Shaping a minibinder for a YbaK domain

A phenylalanine stands on a loop of our target, offering its aromatic ring beside a patch of valines and charged side chains. The target is a YbaK/aminoacyl-tRNA synthetase-associated domain-containing protein from Propionibacteriaceae, and its partner is a 72-residue minibinder. Every structure and binding outcome here is a prediction, with no experiment behind it.

Here is the target: MHNPVFGQLDPLPAIEHPELLAPATFRAVQQYLPEALVAPIDPAVSDTEAMCARYDVPLGISANVVLITGKRSGEVRKVACQVLATHRVDVNHFVKQALDVRKCSFAPMDEAVEASAMAYGGITPVGLPEDWPVWVDGAVADCEWICLGAGVREAKLFMPGADLLTLPTAVRQDGLAHPVPTA

And here is the starting binder, our first lead: MDELEEAARKVLEQLEKDPDLQGIAEIFRKALEKYEKYKAEGDKKKQRNEKSRILYMWRAVPAEMAPKWFLQ

Predicted structure:
Amino acid sequence: MHNPVFGQLDPLPAIEHPELLAPATFRAVQQYLPEALVAPIDPAVSDTEAMCARYDVPLGISANVVLITGKRSGEVRKVACQVLATHRVDVNHFVKQALDVRKCSFAPMDEAVEASAMAYGGITPVGLPEDWPVWVDGAVADCEWICLGAGVREAKLFMPGADLLTLPTAVRQDGLAHPVPTA
Amino acid sequence: MDELEEAARKVLEQLEKDPDLQGIAEIFRKALEKYEKYKAEGDKKKQRNEKSRILYMWRAVPAEMAPKWFLQ
């Protein structure tokens, strides 16, 4: 079935294609997201804006995950924020308050890679370790379809946005991110 | 300097002026320094990884500092 949100891509049932997903991502698809679709892409354009331009996938349904850490009294707290490419995470108000930390930072490169066992251009909430709770912005959850990482640079996942809420640590967070004005 | 470096340095300059954003500024600075290092060394794989790291950090930088147009 062709859907305009797939652009020039031709997604396949993800559960039939473990070779297109990071191992942890495939296990999560089997367990929580059996209807998810996956499409191969040119890994040179795995970054969201480049992928959308190359394959005519709408930017407004493409989602990214941002890994945030913070500290409260020496305790490290972590969260994976799933937000649309047309939005920015509200780190200094929403995340700081909801995570209950004095200040936020991005996850260090080594920590993010080790925690996810994923490629940089393919980081995804699907298959993250359980000590990374997933916060899904309301705008993502409300999309009929989203495009997101598959854990590798060579493929993208497609699914209804609300299906992310089947992941074991996922929580809907209205107001997590705000739209960026168009240029 | 390439287009990513020019835009990222502009973002970093704005982040460093805001006392509330110093933690974010520090991590962003380190990513840009690694990008520039690997570019100078000709390590294309590591350079690409750092580019991807900068781009996803971009999602949490206030929009007025980091408009989207440079990411093409």

We begin with L55->P/P67->L/Q72->T. The binder's L55, in helix 3, rests against target D47, while its loop residues P67 and Q72 graze target R88 and A53. Relative to the current lead, these mutations make a far poorer predicted binder, with no reliable placement on the target. Proline may disrupt helix 3, though its effect is not isolated.

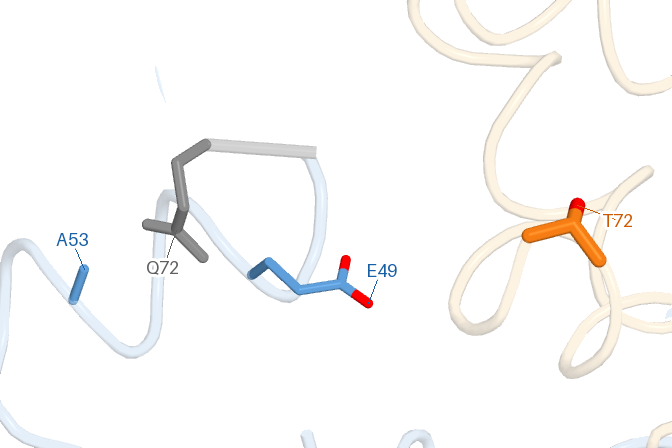
Q72->T is overlaid on the lead's pose near target E49 and A53, with the old side chain gray, the new one orange and target residues blue. Dashes in these pictures mark polar contacts in a single prediction; only those that persist from model to model count as bonds in the text.

Next, K34->S/E50->R changes residues in helices 2 and 3 that have no lasting contact with the target. This sequence is predicted to bind more loosely, and its position is uncertain. The contacts do not explain why.

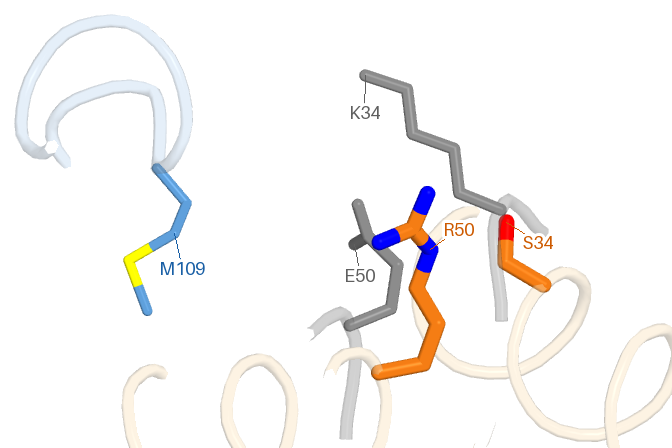
K34->S and E50->R are shown with target M109.

Now take S52->A/V61->F. Binder S52, in helix 3, hydrogen-bonds to target D47 and R153 and touches Y120, while the loop backbone at binder V61 bonds to target R88. The pair compromises predicted affinity, leaving no clear binding mode. Losing the serine hydroxyl is one plausible cause.

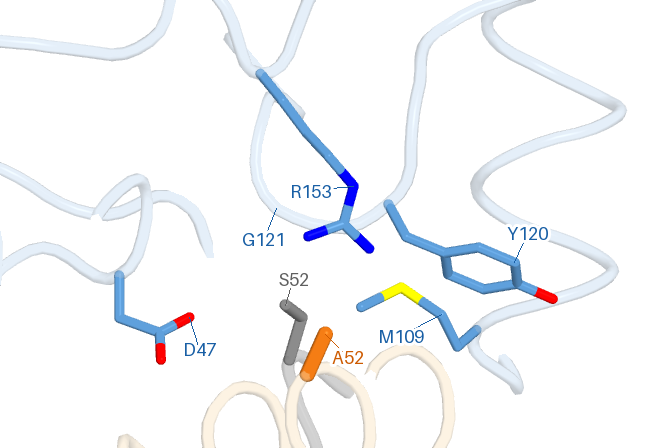
S52->A appears among target D47, Y120 and R153.

S52->L/R59->D changes that serine along with R59, also in helix 3. The arginine forms a salt bridge with target E49, hydrogen-bonds to N64, lies against V66 and pairs backbones with V89. The mutant is a poorer binder in the computation, without a dependable pose. Aspartate may repel target E49, and leucine cannot replace the serine's hydrogen bonds.

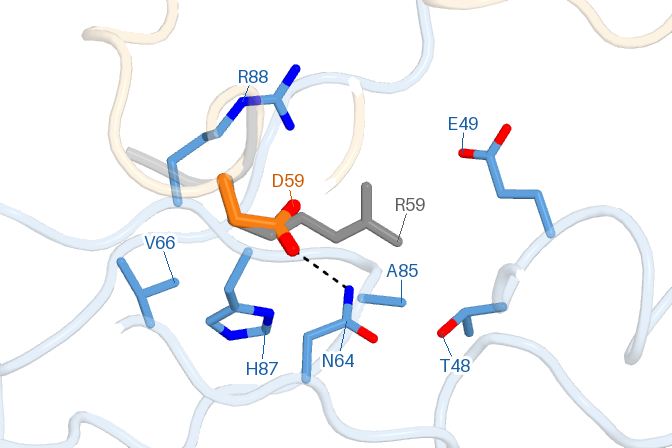
R59->D is drawn with target E49, N64, V66 and R88.

In I24->K/K51->R/R59->M, the same arginine changes alongside helix 2's I24, which contacts target V91 and F106, and helix 3's K51, which brushes target D47. This sequence is expected to bind more loosely. No settled complex emerges, perhaps because lysine brings charge to a hydrophobic patch while methionine gives up the salt bridge.

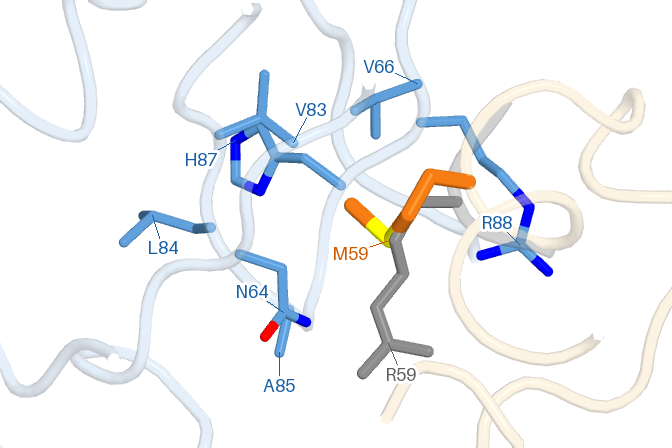
R59->M is shown near target N64, V66 and R88.

Consider R48->D/K68->V/Q72->G. Binder R48, in helix 3, lies against the similarly charged target R153. In the binder's tail, K68 skims target L59 and R88, and Q72 skims A53. The mutations compromise modelled affinity, and the docking is uncertain. Aspartate ought to suit target R153, so the contacts offer no clear explanation.

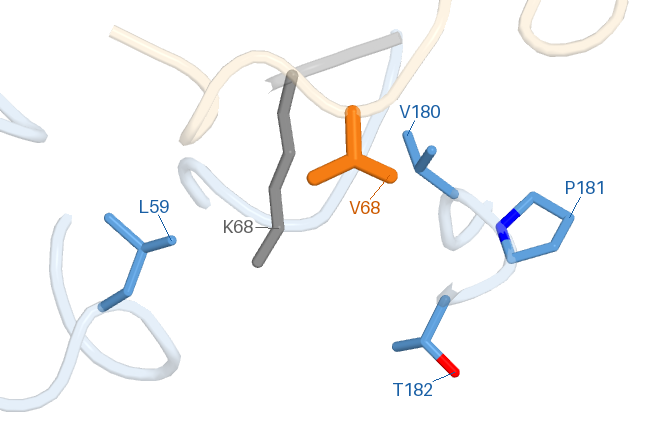
K68->V appears with target L59 and V180.

With I27->S/A66->L, we change a helix 2 residue touching target F106 and a loop residue whose backbone bonds to target R88. Relative to the current lead, still the starting design, this makes a far better predicted binder, and we carry both mutations forward. Binder S27 keeps the contact with F106, while L66 lies against target R88 and V180. Binder N49 and Y56 gain hydrogen bonds to the target, though G23 loses one. Leucine's larger nonpolar surface may help, but either mutation could be responsible.

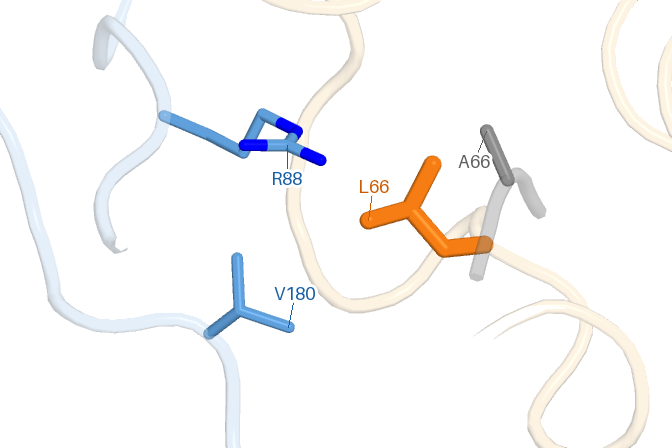
A66->L is drawn beside target R88 and V180.

Next comes Y56->K/R59->M. Binder Y56, in helix 3, now touches target V66, F106 and M109 and bonds to the backbone of L67, while binder R59 still bridges to target E49. This sequence is predicted to bind far more loosely and cannot be placed with confidence. Both mutants carrying R59->M lose ground, suggesting that methionine cannot stand in for arginine's polar tip.

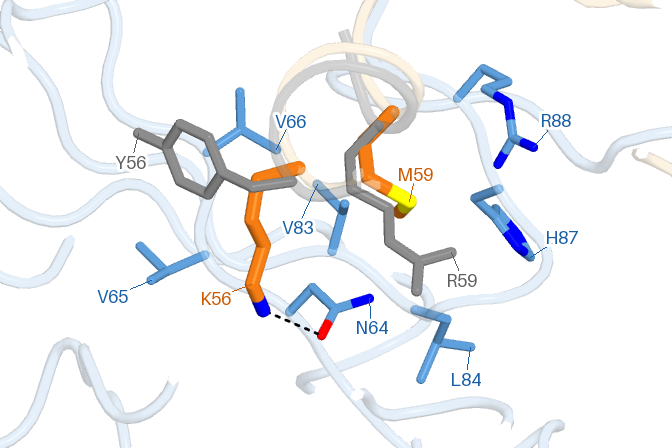
Y56->K and R59->M are shown with target N64, V65, V66 and R88.

P19->Q/I24->V/Y56->N also replaces that tyrosine. Binder P19, in a loop, scarcely reaches target K103, and I24 sits against target C104, S105 and F106. The combination boosts predicted affinity and becomes the current lead. Binder Q19 has no stable partner, V24 keeps target F106, and N56 bonds to the backbone of target V65 while touching M109. A short amide may suit this strand, although three mutations share the result.

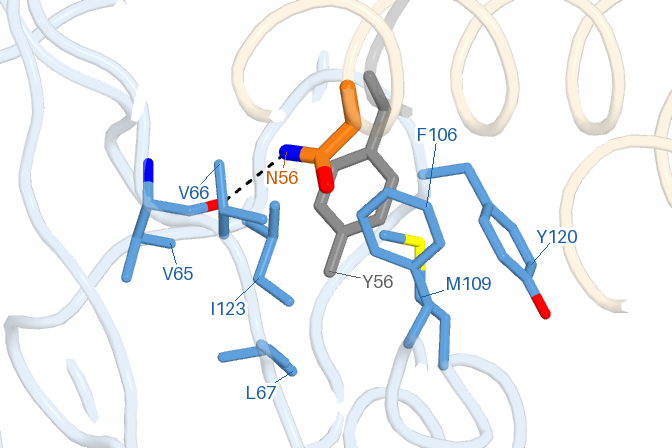
Y56->N appears among target V65, L67, F106 and M109.

Now for D20->E/G23->P. The binder's loop residue D20 lightly touches target N92, K96 and K103, and G23, in helix 2, grazes target K103 through S105. Against the current lead, this makes a far poorer predicted binder. Yet E20 gains a salt bridge to target K96 and P23 meets target K103 and S105, while binder L71 leaves target E49. Perhaps this close approach suits tiny glycine best.

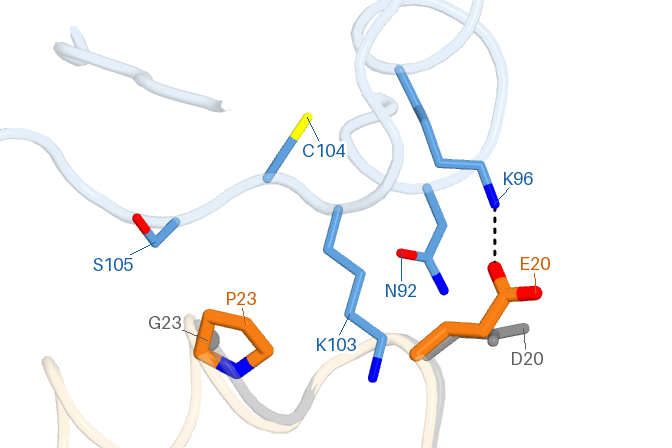
D20->E and G23->P are drawn with target K96, K103 and S105.

Q19->P/F28->Y restores the loop proline and adds a hydroxyl in helix 2, where neither outgoing residue holds a steady target contact. The sequence is predicted to bind more tightly and takes over as the current lead. Binder Y28 reaches target F106, S27 bonds to that residue's backbone, and G23 regains its bond to target S105, although binder R53 loses its salt bridge to target D110. Since P19 still has no steady partner, tyrosine is the likelier contributor, but it is not tested alone.

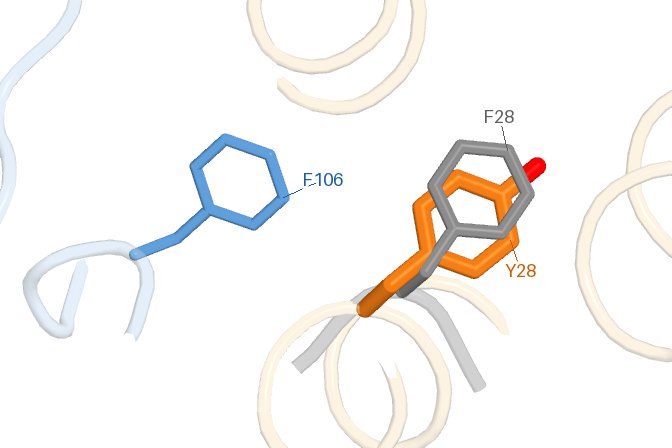
F28->Y is shown beside target F106.

In G23->D/R48->E/M57->L, we replace the glycine bonded to target S105, the arginine beside target R153, and a helix 3 methionine touching target F106. These mutations compromise computed affinity. D23 and E48 form salt bridges with target K96 and R153, and L57 keeps its contact. However, binder V24 loses its backbone pairing with target C104, and Y28 leaves target F106. The new charge pairs apparently cannot repay a disturbed helix 2.

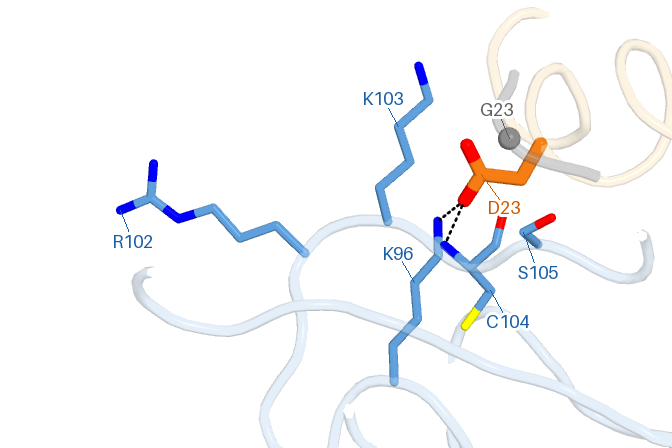
G23->D appears with target K96, K103, C104 and S105.

N56->S/A60->L alters two helix 3 residues, the asparagine bonded to target V65 and an alanine nestled against target V89 and F106. Relative to the current lead, the mutant is a far poorer modelled binder. S56 hardly reaches the target, while L60 adds contacts with target V66, I68 and V91. Binder G23 and V24 lose their backbone bonds to the target, so leucine may be wedging the partners apart.

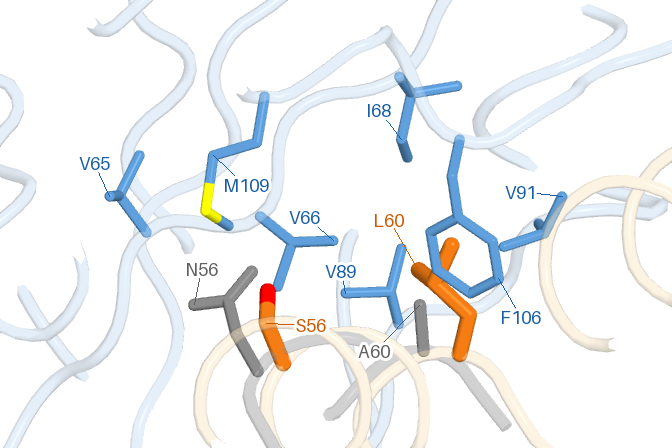
N56->S and A60->L are drawn among target V65, V66, V89 and F106.

Then we have V24->W/A60->Y/L71->Q. Binder V24 and A60 both touch target F106, and L71, in the tail, touches target V180. This sequence is expected to bind far more loosely, with no trustworthy arrangement. The large rings probably overcrowd the space around F106.

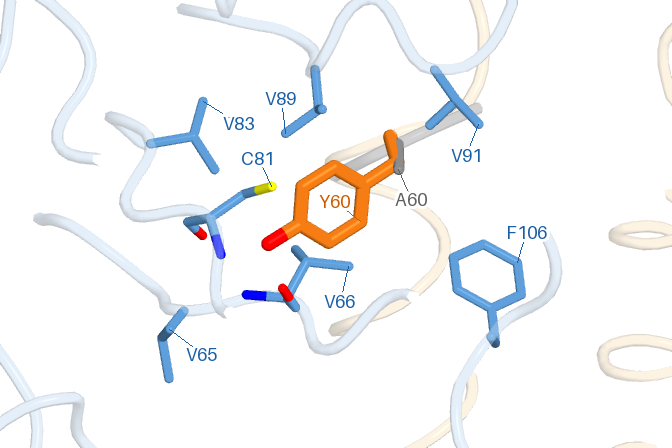
A60->Y is overlaid on the lead's pose near target V66, V89, V91 and F106.

S27->V/M57->V/R59->L replaces two binder residues touching target F106, along with the arginine paired with target E49. The mutations severely compromise predicted affinity, and the binding mode is unresolved. Lost polar contacts are a likely reason, and valine also tends to be less comfortable in helices.

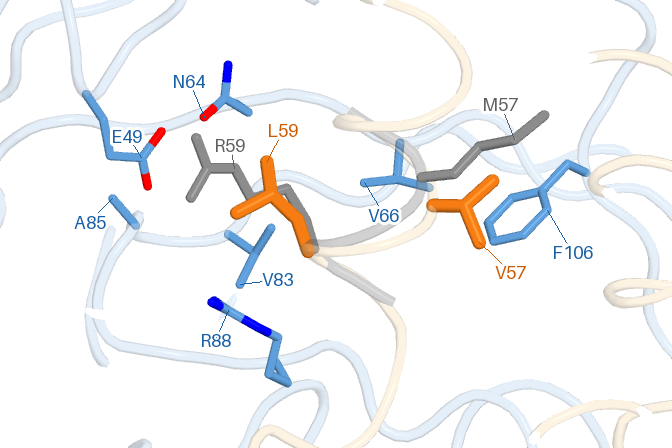
M57->V and R59->L are overlaid on the lead's pose near target E49, N64 and F106.

The best design therefore carries I24->V/I27->S/F28->Y/Y56->N/A66->L and is predicted to bind far better than the start.

Here is its sequence: MDELEEAARKVLEQLEKDPDLQGVAESYRKALEKYEKYKAEGDKKKQRNEKSRILNMWRAVPAEMLPKWFLQ

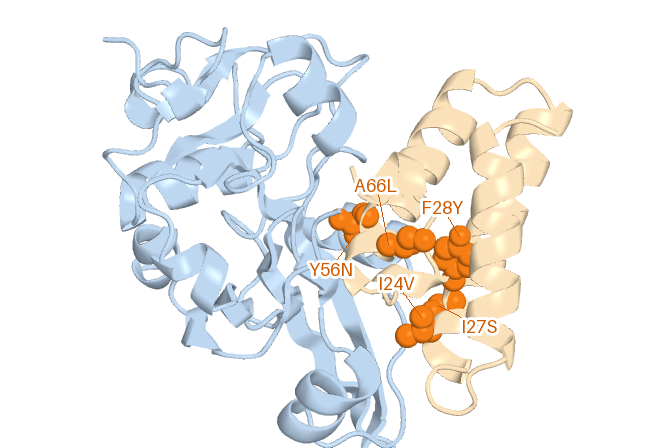
The whole final complex shows the target in pale blue and the binder in pale orange, with side chains that differ from the start as orange spheres.

So what does this target want? The predictions favor surrounding its F106 with binder V24, S27, Y28, M57 and A60, keeping position 60 small and glycine at 23 so that helix 2 can bond to the target's loop. Along helix 3, they favor serine at 52 for target D47 and R153, asparagine at 56 for the backbone of target V65, and arginine at 59 for target E49 and N64. In the tail, they favor leucine at 66 against target R88.

They disfavor proline at binder positions 23 and 55, bulk at 60, charge or a large ring at 24, and replacing S52 or R59. Because the mutations come in groups, each preference remains an inference. Still, added salt bridges and packing bring no predicted gain in the mutants where helix 2 loses its backbone pairing with the target.